# Side-chain swaps in a minibinder against a YceI-like protein

The target was a lipid/polyisoprenoid-binding YceI-like domain-containing protein from Balneolaceae, possibly just one domain of it.

Target sequence: MYKSISALILTLLLSTAVFSQTYTIVPDESEIIVWGTSNVHDWEAPAEEFSGSATIELADDSLVSITSLEFSVVAEEINSGKGGMDKRIDDALKVNKHKNITFVLTDITDVESSTLTANGELSIAGVTKNVQMKVEYQLQADGTILFNGKQNIDMTEFNIDPPTAVFGTIKAGEKVDVEFNAKFAQ

Its site, a short helical stretch and nearby loops, faced a 90-residue helical minibinder.

Starting binder sequence: SDEEEFEELLNMLENGEDNEETMKKVLRAMFKIIKKVKDDKEFMKKISDLLDQMMDLEDEGAPLKEKKRIFKKAVPKNIKELEKKIKELQ

This is the structural model for those sequences.
């Protein structure tokens, strides 16, 4: 009798050590915004179409690890709301040839109660670079996870020439900030 | 001054320097002036709307005459507003 109880207890302890679960981004409750500069004024271009999934390990209501994460933005759906500017954004991103901007996680480090460091491969306009991001996260009572961050991107590192317009008199800055406020749900 | 340079270039544009290079110079001179009021959101919106119109004409392959017409129609009004705003700060 007590041998069977001992085996059951050991089995339960093993089954509660770490839970690995699949999460998907909730687009309607998330936002990705590109913040840029120019010689005339600052600009913003929200990403209107994106998707993502992650496999996340939890223990005792704590984030232990992220074993995989993929995130994709439809490049043509990064829009400032101004037609002339949006055309130049599309041309700079080469959207006809490279439909998606992607991030693929390689590992995380420095996992703390509300922050982590994410390392991954960022692909823009056919160029892939390793990037490191400091990310804030929050486990929600409803089982969702919020991720927040801002990443500075130098477009010239991706062989993207900053857009120009109006006889070359308007030039976008070479660097943009990508802000993300992403909700992931099971 | 930047204002004197802009007015001189505008005069050249109005009186027969009807080429792309003159238009570039006028635009660059204008940008120097508008930096002084870049924090005025209402004024910068008017400038942004003008530049959007210029971009649309550029994308449509519009001739230089049409780009010049839109610019000359809008820019003097905006610069007069800018000059008034600068005087009010003094």
């Amino acid at each position: 009798m007590y041998k069977s109880i001992s085996a059951l207890i050991l089995t339960l302890l093993l089954s509660t050590a770490v839970f690995s679960q699949t999460y998907t981004i909730v687009p309607d409750e998330s936002e990705i915004i590109v913040w840029g500069t120019s010689n005339v004024h600052d600009w913003e271009a929200p990403a209107e179409e994106f998707s993502g999934s992650a496999t996340i390990e939890l223990a005792d209501d704590s984030l232990v690890s992220i074993t995989s994460l993929e995130f994709s933005v439809v490049a043509e759906e990064i829009n400032s709301g101004k037609g002339g500017m949006d055309k130049r954004i599309d041309d700079a991103l080469k959207v006809n040839k490279h439909k998606n901007i992607t991030f693929v996680l390689t590992d995380i480090t420095d996992v703390e109660s509300s922050t982590l460091t994410a390392n991954g491969e960022l692909s823009i306009a056919g160029v892939t670079k390793n990037v490191q991001m400091k990310v804030e996260y929050q486990l929600q009572a409803d089982g969702t996870i919020l991720f927040n961050g801002k990443q500075n991107i130098d477009m010239t590192e991706f062989n993207i020439d900053p857009p120009t317009a109006v006889f070359g008199t308007i030039k976008a800055g070479e660097k943009v900030d990508v802000e993300f406020n992403a909700k992931f749900a099971q | 001054s930047d204002e004197e340079e802009f007015e001189e270039l505008l005069n050249m544009l109005e009186n027969g320097e009807d080429n792309e290079e003159t238009m570039k110079k006028v635009l660059r001179a204008m940008f120097k002036i508008i930096k002084k009021v870049k924090d005025d959101k209402e004024f910068m919106k008017k400038i942004s709307d003008l530049l959007d119109q210029m971009m649309d004409l550029e994308d449509e392959g519009a001739p230089l005459k049409e780009k010049k017409r839109i610019f000359k129609k809008a820019v003097p009004k905006n610069i007069k507003e800018l000059e008034k705003k600068i005087k009010e700060l003094q």

On the target, Lys82 led into a helix carrying Gly83, Gly84, Met85, Lys87 and Arg88. One loop supplied Asn39, Val40 and His41, and another, largely hydrophobic, supplied Ala165, Val166, Phe167, Thr169 and Ile170.

Binding was never measured; all structures and outcomes here were computed predictions. Each step made one swap in the template, meaning the best design up to that point.

## 1. M55K

M55K replaced a methionine in binder helix 3 that lay against target Gly84, Arg88 and Ala165. With it in place, the binder was predicted to underperform the template by a wide margin. No reliable bound arrangement emerged. Lysine probably lost hydrophobic packing while bringing a positive charge close to Arg88.

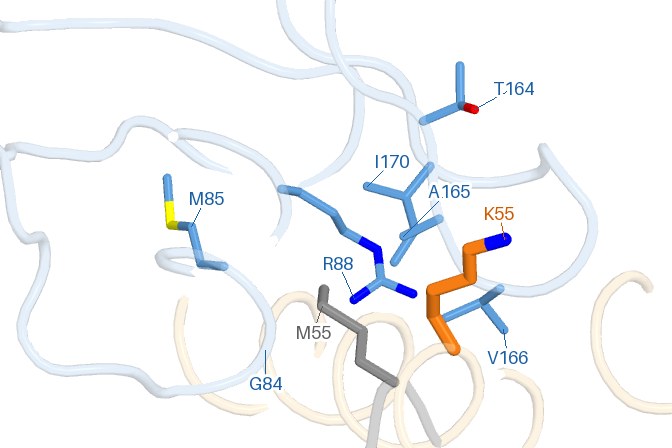
M55K overlaid on the template's pose, with the old side chain in gray, the new one in orange and target residues, including Gly84, Arg88 and Ala165, in blue. These views use one predicted model apiece and draw its polar contacts as dashes; the text goes by what most predictions agree on, which may be fewer bonds.

## 2. D52Q

Binder Asp52, in helix 3, only grazed target Lys82. Adding D52Q was expected to make binding much weaker, and the swap was dropped. The variant could not be placed on the target with confidence. So faint a contact did not explain the loss, though a short, acidic side chain may have suited the start of the nearby target helix.

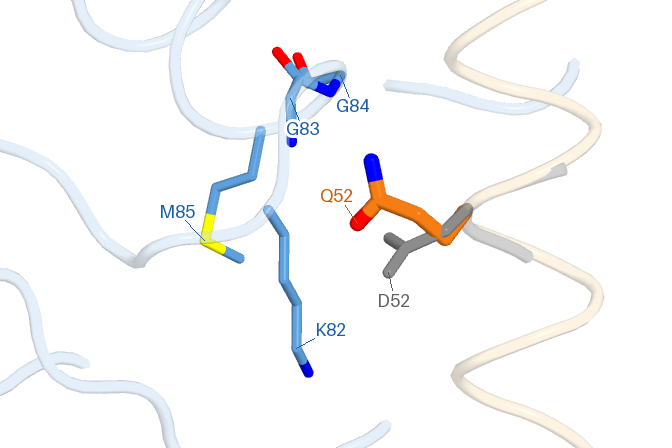
D52Q beside target Lys82, Gly83, Gly84 and Met85.

## 3. F31V

F31V shrank a side chain in binder helix 2 that rested on target Val40, Thr169 and Ile170. In the predictions, the variant performed far worse against the target than the template did. Its binding position was uncertain. Valine, although hydrophobic, was presumably too short to bridge the target loops as the aromatic ring had.

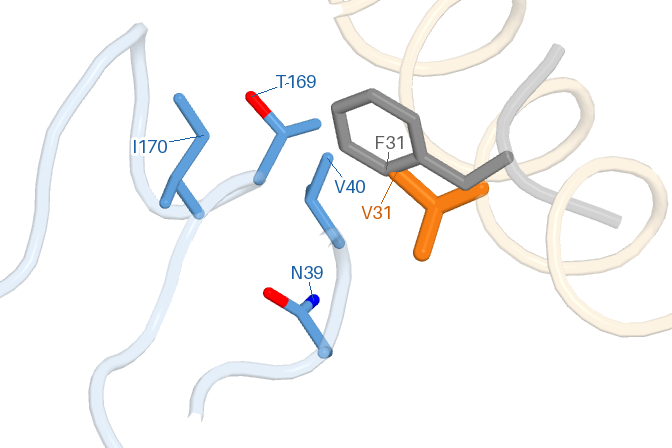
F31V with target Asn39, Val40, Thr169 and Ile170.

## 4. L27P

Leu27, in binder helix 2, touched target Val166, Phe167 and Thr169. Checked in silico, L27P looked like a major downgrade. The modelled complex was too uncertain to read contacts from. Losing leucine's nonpolar bulk was a likely cause, and proline, which lacks a backbone amide hydrogen, may also have disrupted the helix.

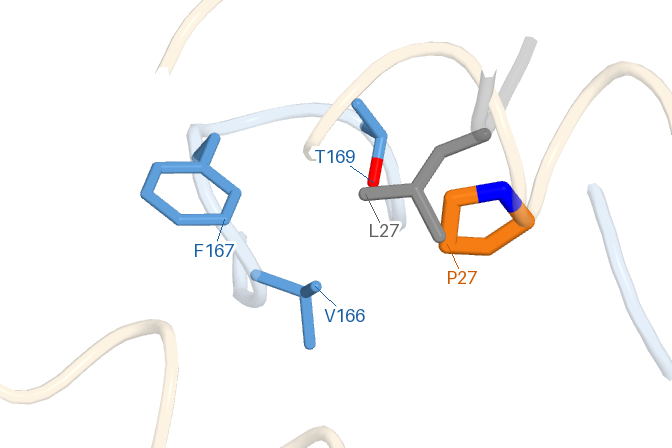
L27P overlaid on the template's pose, near target Val166, Phe167 and Thr169.

## 5. M44Y

M44Y put an aromatic ring in binder helix 3, where methionine had met target Val40 and His41. With this swap, the binder underperformed the template in the predictions, so the starting design stayed. There was no dependable placement on the target. The rigid ring perhaps fitted poorly in a space to which flexible methionine could adapt.

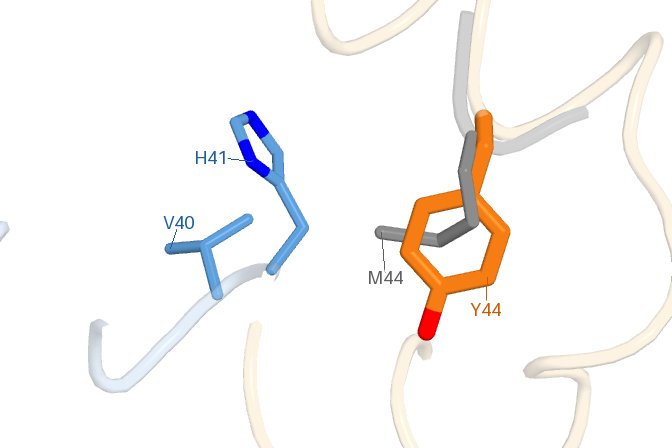
M44Y next to target Val40 and His41.

## 6. K67F

Lys67, in binder helix 4, leaned on target Phe167. Adding K67F was predicted to make binding much tighter, and the variant became the template.

Phe67 met the same target residue, and an aromatic ring plausibly made a better partner for Phe167 than a charged chain. Elsewhere, binder Asp52 gained a hydrogen bond to the backbone of target Met85. Binder Leu27 lost contact with target Val166 and Phe167, and binder Leu64 with Phe167, so the benefit may have involved a wider shift of the interface.

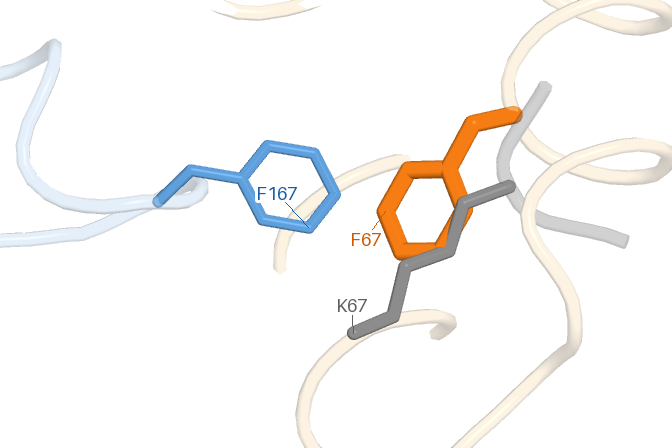
K67F alongside target Phe167.

## 7. D52K

D52K reversed the charge of binder Asp52, which now lay against target Lys82 and hydrogen-bonded to the backbone of Gly84 and Met85. Against the target, the variant was computed to perform far worse than the template.

Lys52 made no lasting contact. Binder Asp49 lost a salt bridge to target Lys82, and binder Met55 and Asp59 came away from target Gly84 and Lys87 respectively, although binder Leu64 regained Phe167. Aspartate had probably capped the exposed amide groups at the start of the target helix. Lysine's side chain could not accept those hydrogen bonds and may have repelled Lys82.

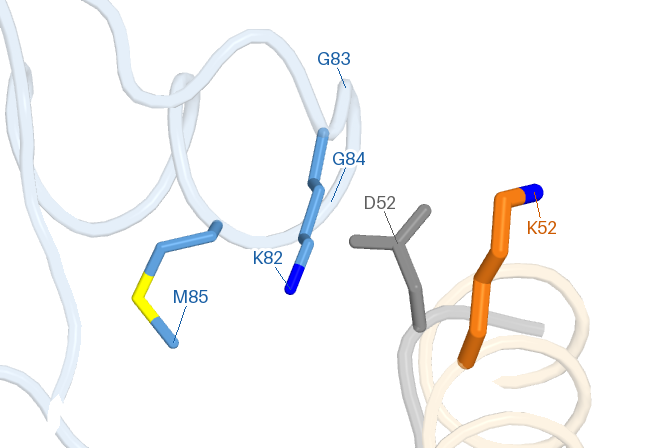
D52K with the target stretch from Lys82 to Met85.

## 8. D56L

Asp56, in binder helix 3, made only glancing contact with target Gly83 and Gly84. In silico, D56L looked like an upgrade, and it joined K67F in the template.

Leu56 settled onto those glycines, and binder Asp52 gained packing against Gly84. Glycine leaves the backbone exposed, and a nonpolar side chain likely covered that surface better than a carboxylate, which is costly to remove from water.

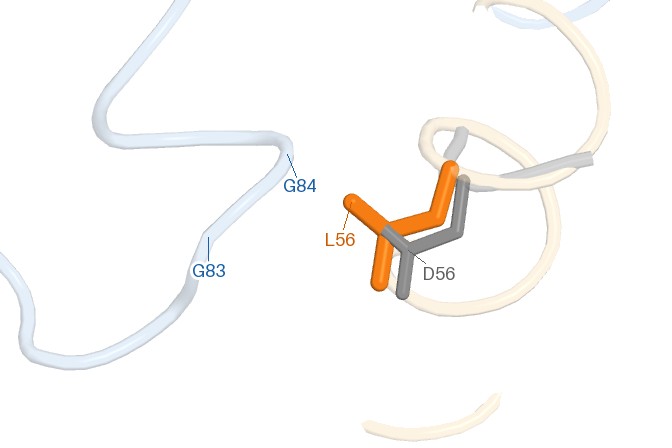
D56L beside target Gly83 and Gly84.

## 9. I34M

I34M changed a residue in binder helix 2 that just brushed target Val40. With it in place, the binder was predicted to fall short of the template.

Met34 did pack against Val40, binder Ser48 gained a hydrogen bond to target His41, and binder Leu64 reached target Phe167. However, binder Arg28 lost its contact with target Thr169. These changes did not clearly explain the result, and the added contacts did not make a better design.

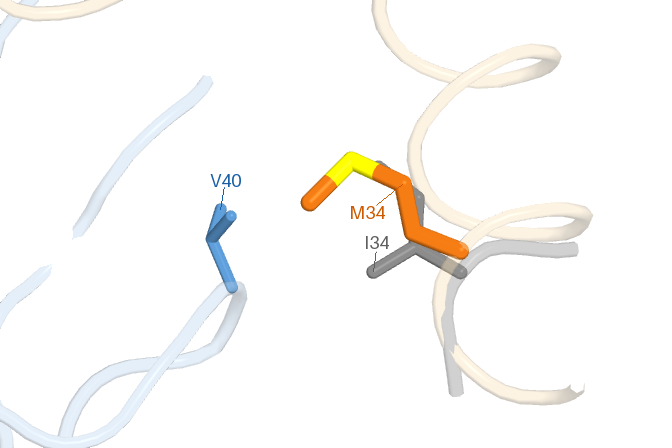
I34M near target Val40.

## 10. L50Y

Leu50, in binder helix 3, had no consistent contact with the target. Adding L50Y was expected to leave binding about the same, and the template was kept. Tyrosine did not engage the target either, which probably explained why the larger side chain was tolerated.

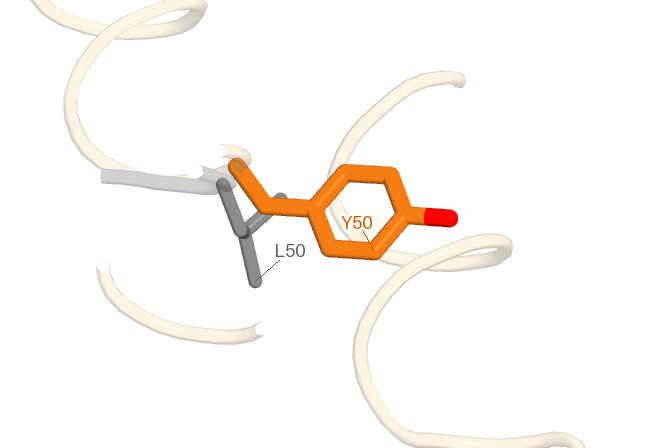
L50Y, with no target residue near enough to be shown.

## 11. D52N

D52N removed the charge of binder Asp52 while roughly preserving its shape. The aspartate had touched target Lys82 and Gly84 and hydrogen-bonded to the backbone of Gly83, Gly84 and Met85. The modelled variant performed worse against the target than the template.

Asn52 kept the Lys82 contact and the bonds to Gly84 and Met85, but lost the Gly83 bond and the packing on Gly84. Binder Leu56 also slipped off Gly83. Taken with the larger losses for glutamine and lysine, this suggested that both short length and negative charge mattered here.

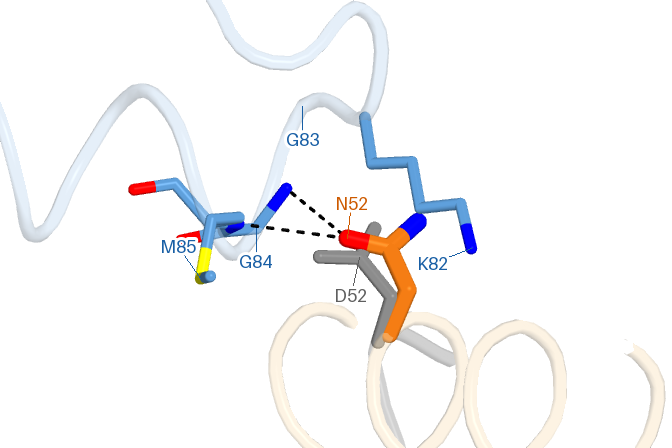
D52N facing target Lys82, Gly83, Gly84 and Met85.

## 12. L51V

Leu51, in binder helix 3, sat against target Val40 and Ile170. Checked computationally, L51V looked like a wash and was not carried forward. Val51 still reached Ile170 but no longer Val40. The lost contact may have been dispensable because binder Phe31 also covered Val40.

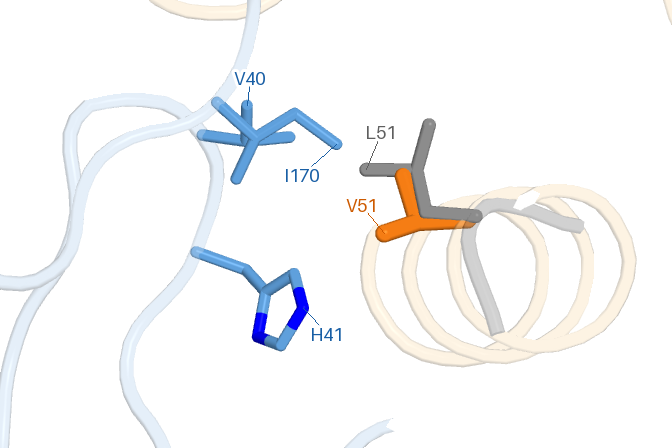
L51V with target Val40, His41 and Ile170.

## 13. F31R

F31R placed a long, charged side chain where binder Phe31 had spanned target Val40, Thr169 and Ile170. With this swap, the binder was predicted to trail far behind the template.

Arg31 retained only Val40. Binder Arg28 left target Thr169 and binder Ser48 lost its hydrogen bond to target Lys82, while binder Leu64 picked up Phe167. Since valine had also fared badly, the position seemed to need bulk and hydrophobicity together.

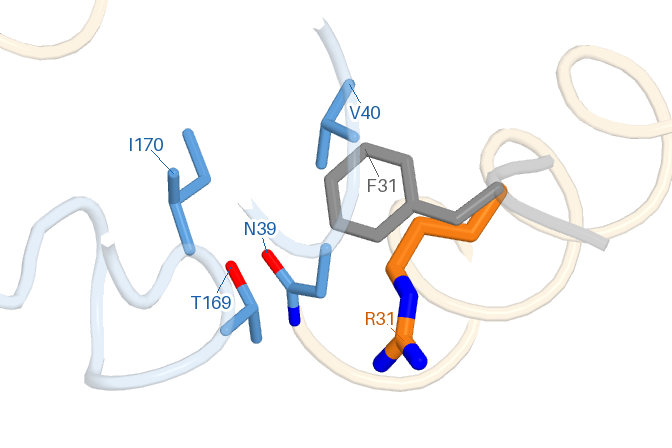
F31R among target Asn39, Val40, Thr169 and Ile170.

## 14. F71L

Phe71, in binder helix 4, made no regular contact with the target. Adding F71L was predicted to make little difference to binding, so the template stood. Leu71 likewise stayed off the target. Binder Leu27 and Leu64 regained target Phe167, and binder Ser48 stopped packing against target His41, shifts that were apparently minor or offsetting.

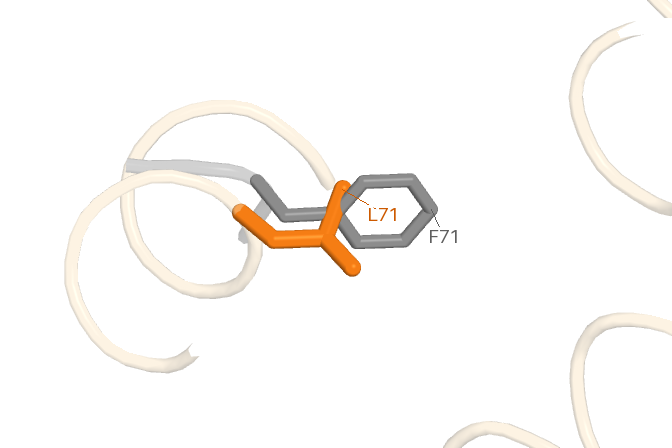
F71L, with no target residue within drawing distance.

## 15. E14K

E14K reversed a charge in binder helix 1, at a glutamate with no stable target contact. The variant performed on par with the template in the predictions and was not adopted. Lys14 found no partner on the target, so the charge was probably too remote from the site to matter.

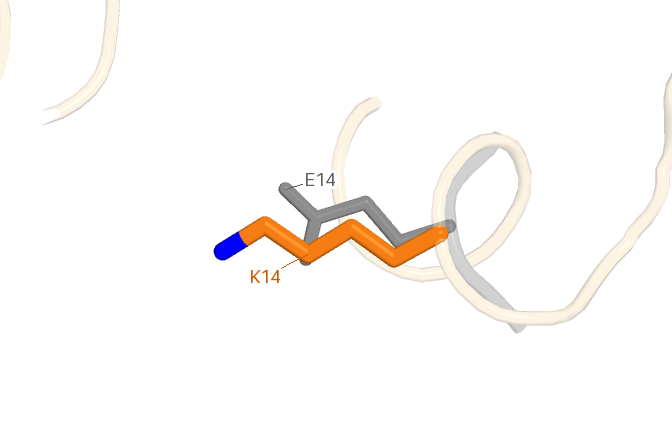
E14K, with no target residue close enough to appear.

## 16. E60K

Glu60, in binder helix 3, had no persistent target contact, although its neighbours Glu58 and Asp59 formed salt bridges with target Arg88. In silico, E60K looked neutral, and it was left out. Lys60 also remained unengaged. Closeness in sequence to the interface seemed to matter less than where the side chain pointed.

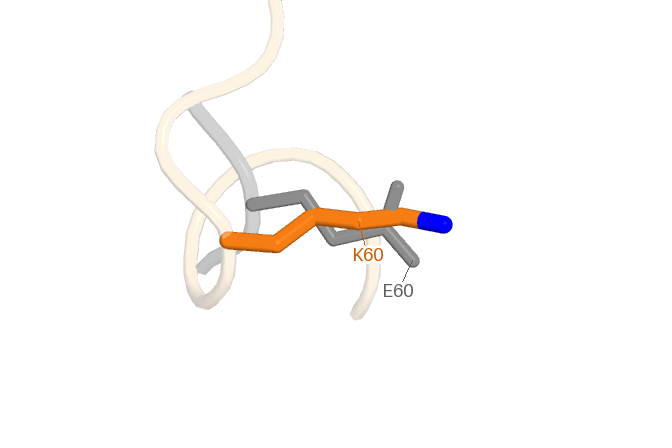
E60K, without any target residue in drawing range.

## 17. L27K

L27K introduced a charge in binder helix 2, where Leu27 now rested only on target Thr169. With it in place, the binder was predicted to underperform the template severely, and the swap was discarded. No trustworthy complex was obtained. Together with the proline result, this suggested that leucine's nonpolar bulk supported the interface or the binder's own fold more than its remaining contact implied.

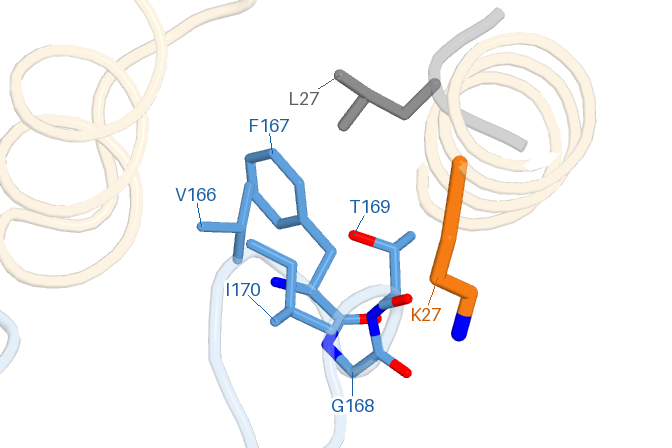
L27K overlaid on the template's pose, beside the target loop from Val166 to Ile170.

## Final design and site preferences

The best design carried K67F and D56L. It was predicted to be far better than the start, and its interface was modelled with confidence.

Final binder sequence: SDEEEFEELLNMLENGEDNEETMKKVLRAMFKIIKKVKDDKEFMKKISDLLDQMMLLEDEGAPLKEFKRIFKKAVPKNIKELEKKIKELQ

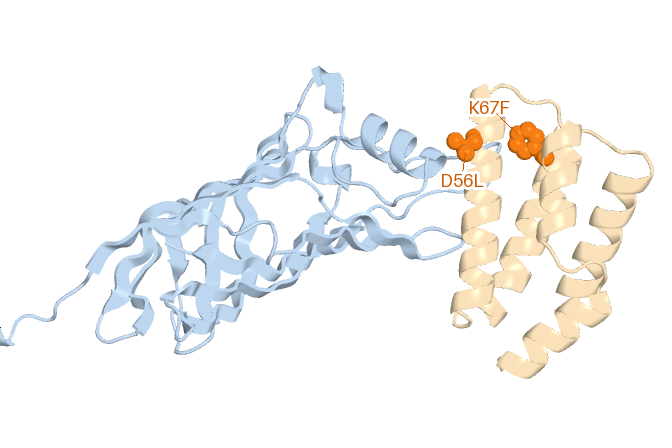
The whole final complex, with the target in pale blue, the binder in pale orange and the side chains from D56L and K67F as orange spheres.

At the target's loops, the predictions favored hydrophobic cover: an aromatic ring at binder position 67 against Phe167, a large nonpolar side chain at 31 across Val40, Thr169 and Ile170, and leucine at 27. Methionine was preferred to tyrosine at 44 and to lysine at 55, while position 51 accepted leucine or valine.

At the target's helix, they favored aspartate at binder position 52, bonded to the backbone of Gly83 through Met85, and leucine at 56 over the glycines. Binder Asp49 paired with target Lys82, and binder Glu58 and Asp59 with target Arg88, although no swap tested those acids.

The predictions argued against positive charge at binder positions 27, 31, 52 and 55, proline at 27, a small side chain at 31, methionine at 34 and neutral amides at 52. The swaps tried at 14, 50, 60 and 71, all off the contact surface, offered no predicted gain.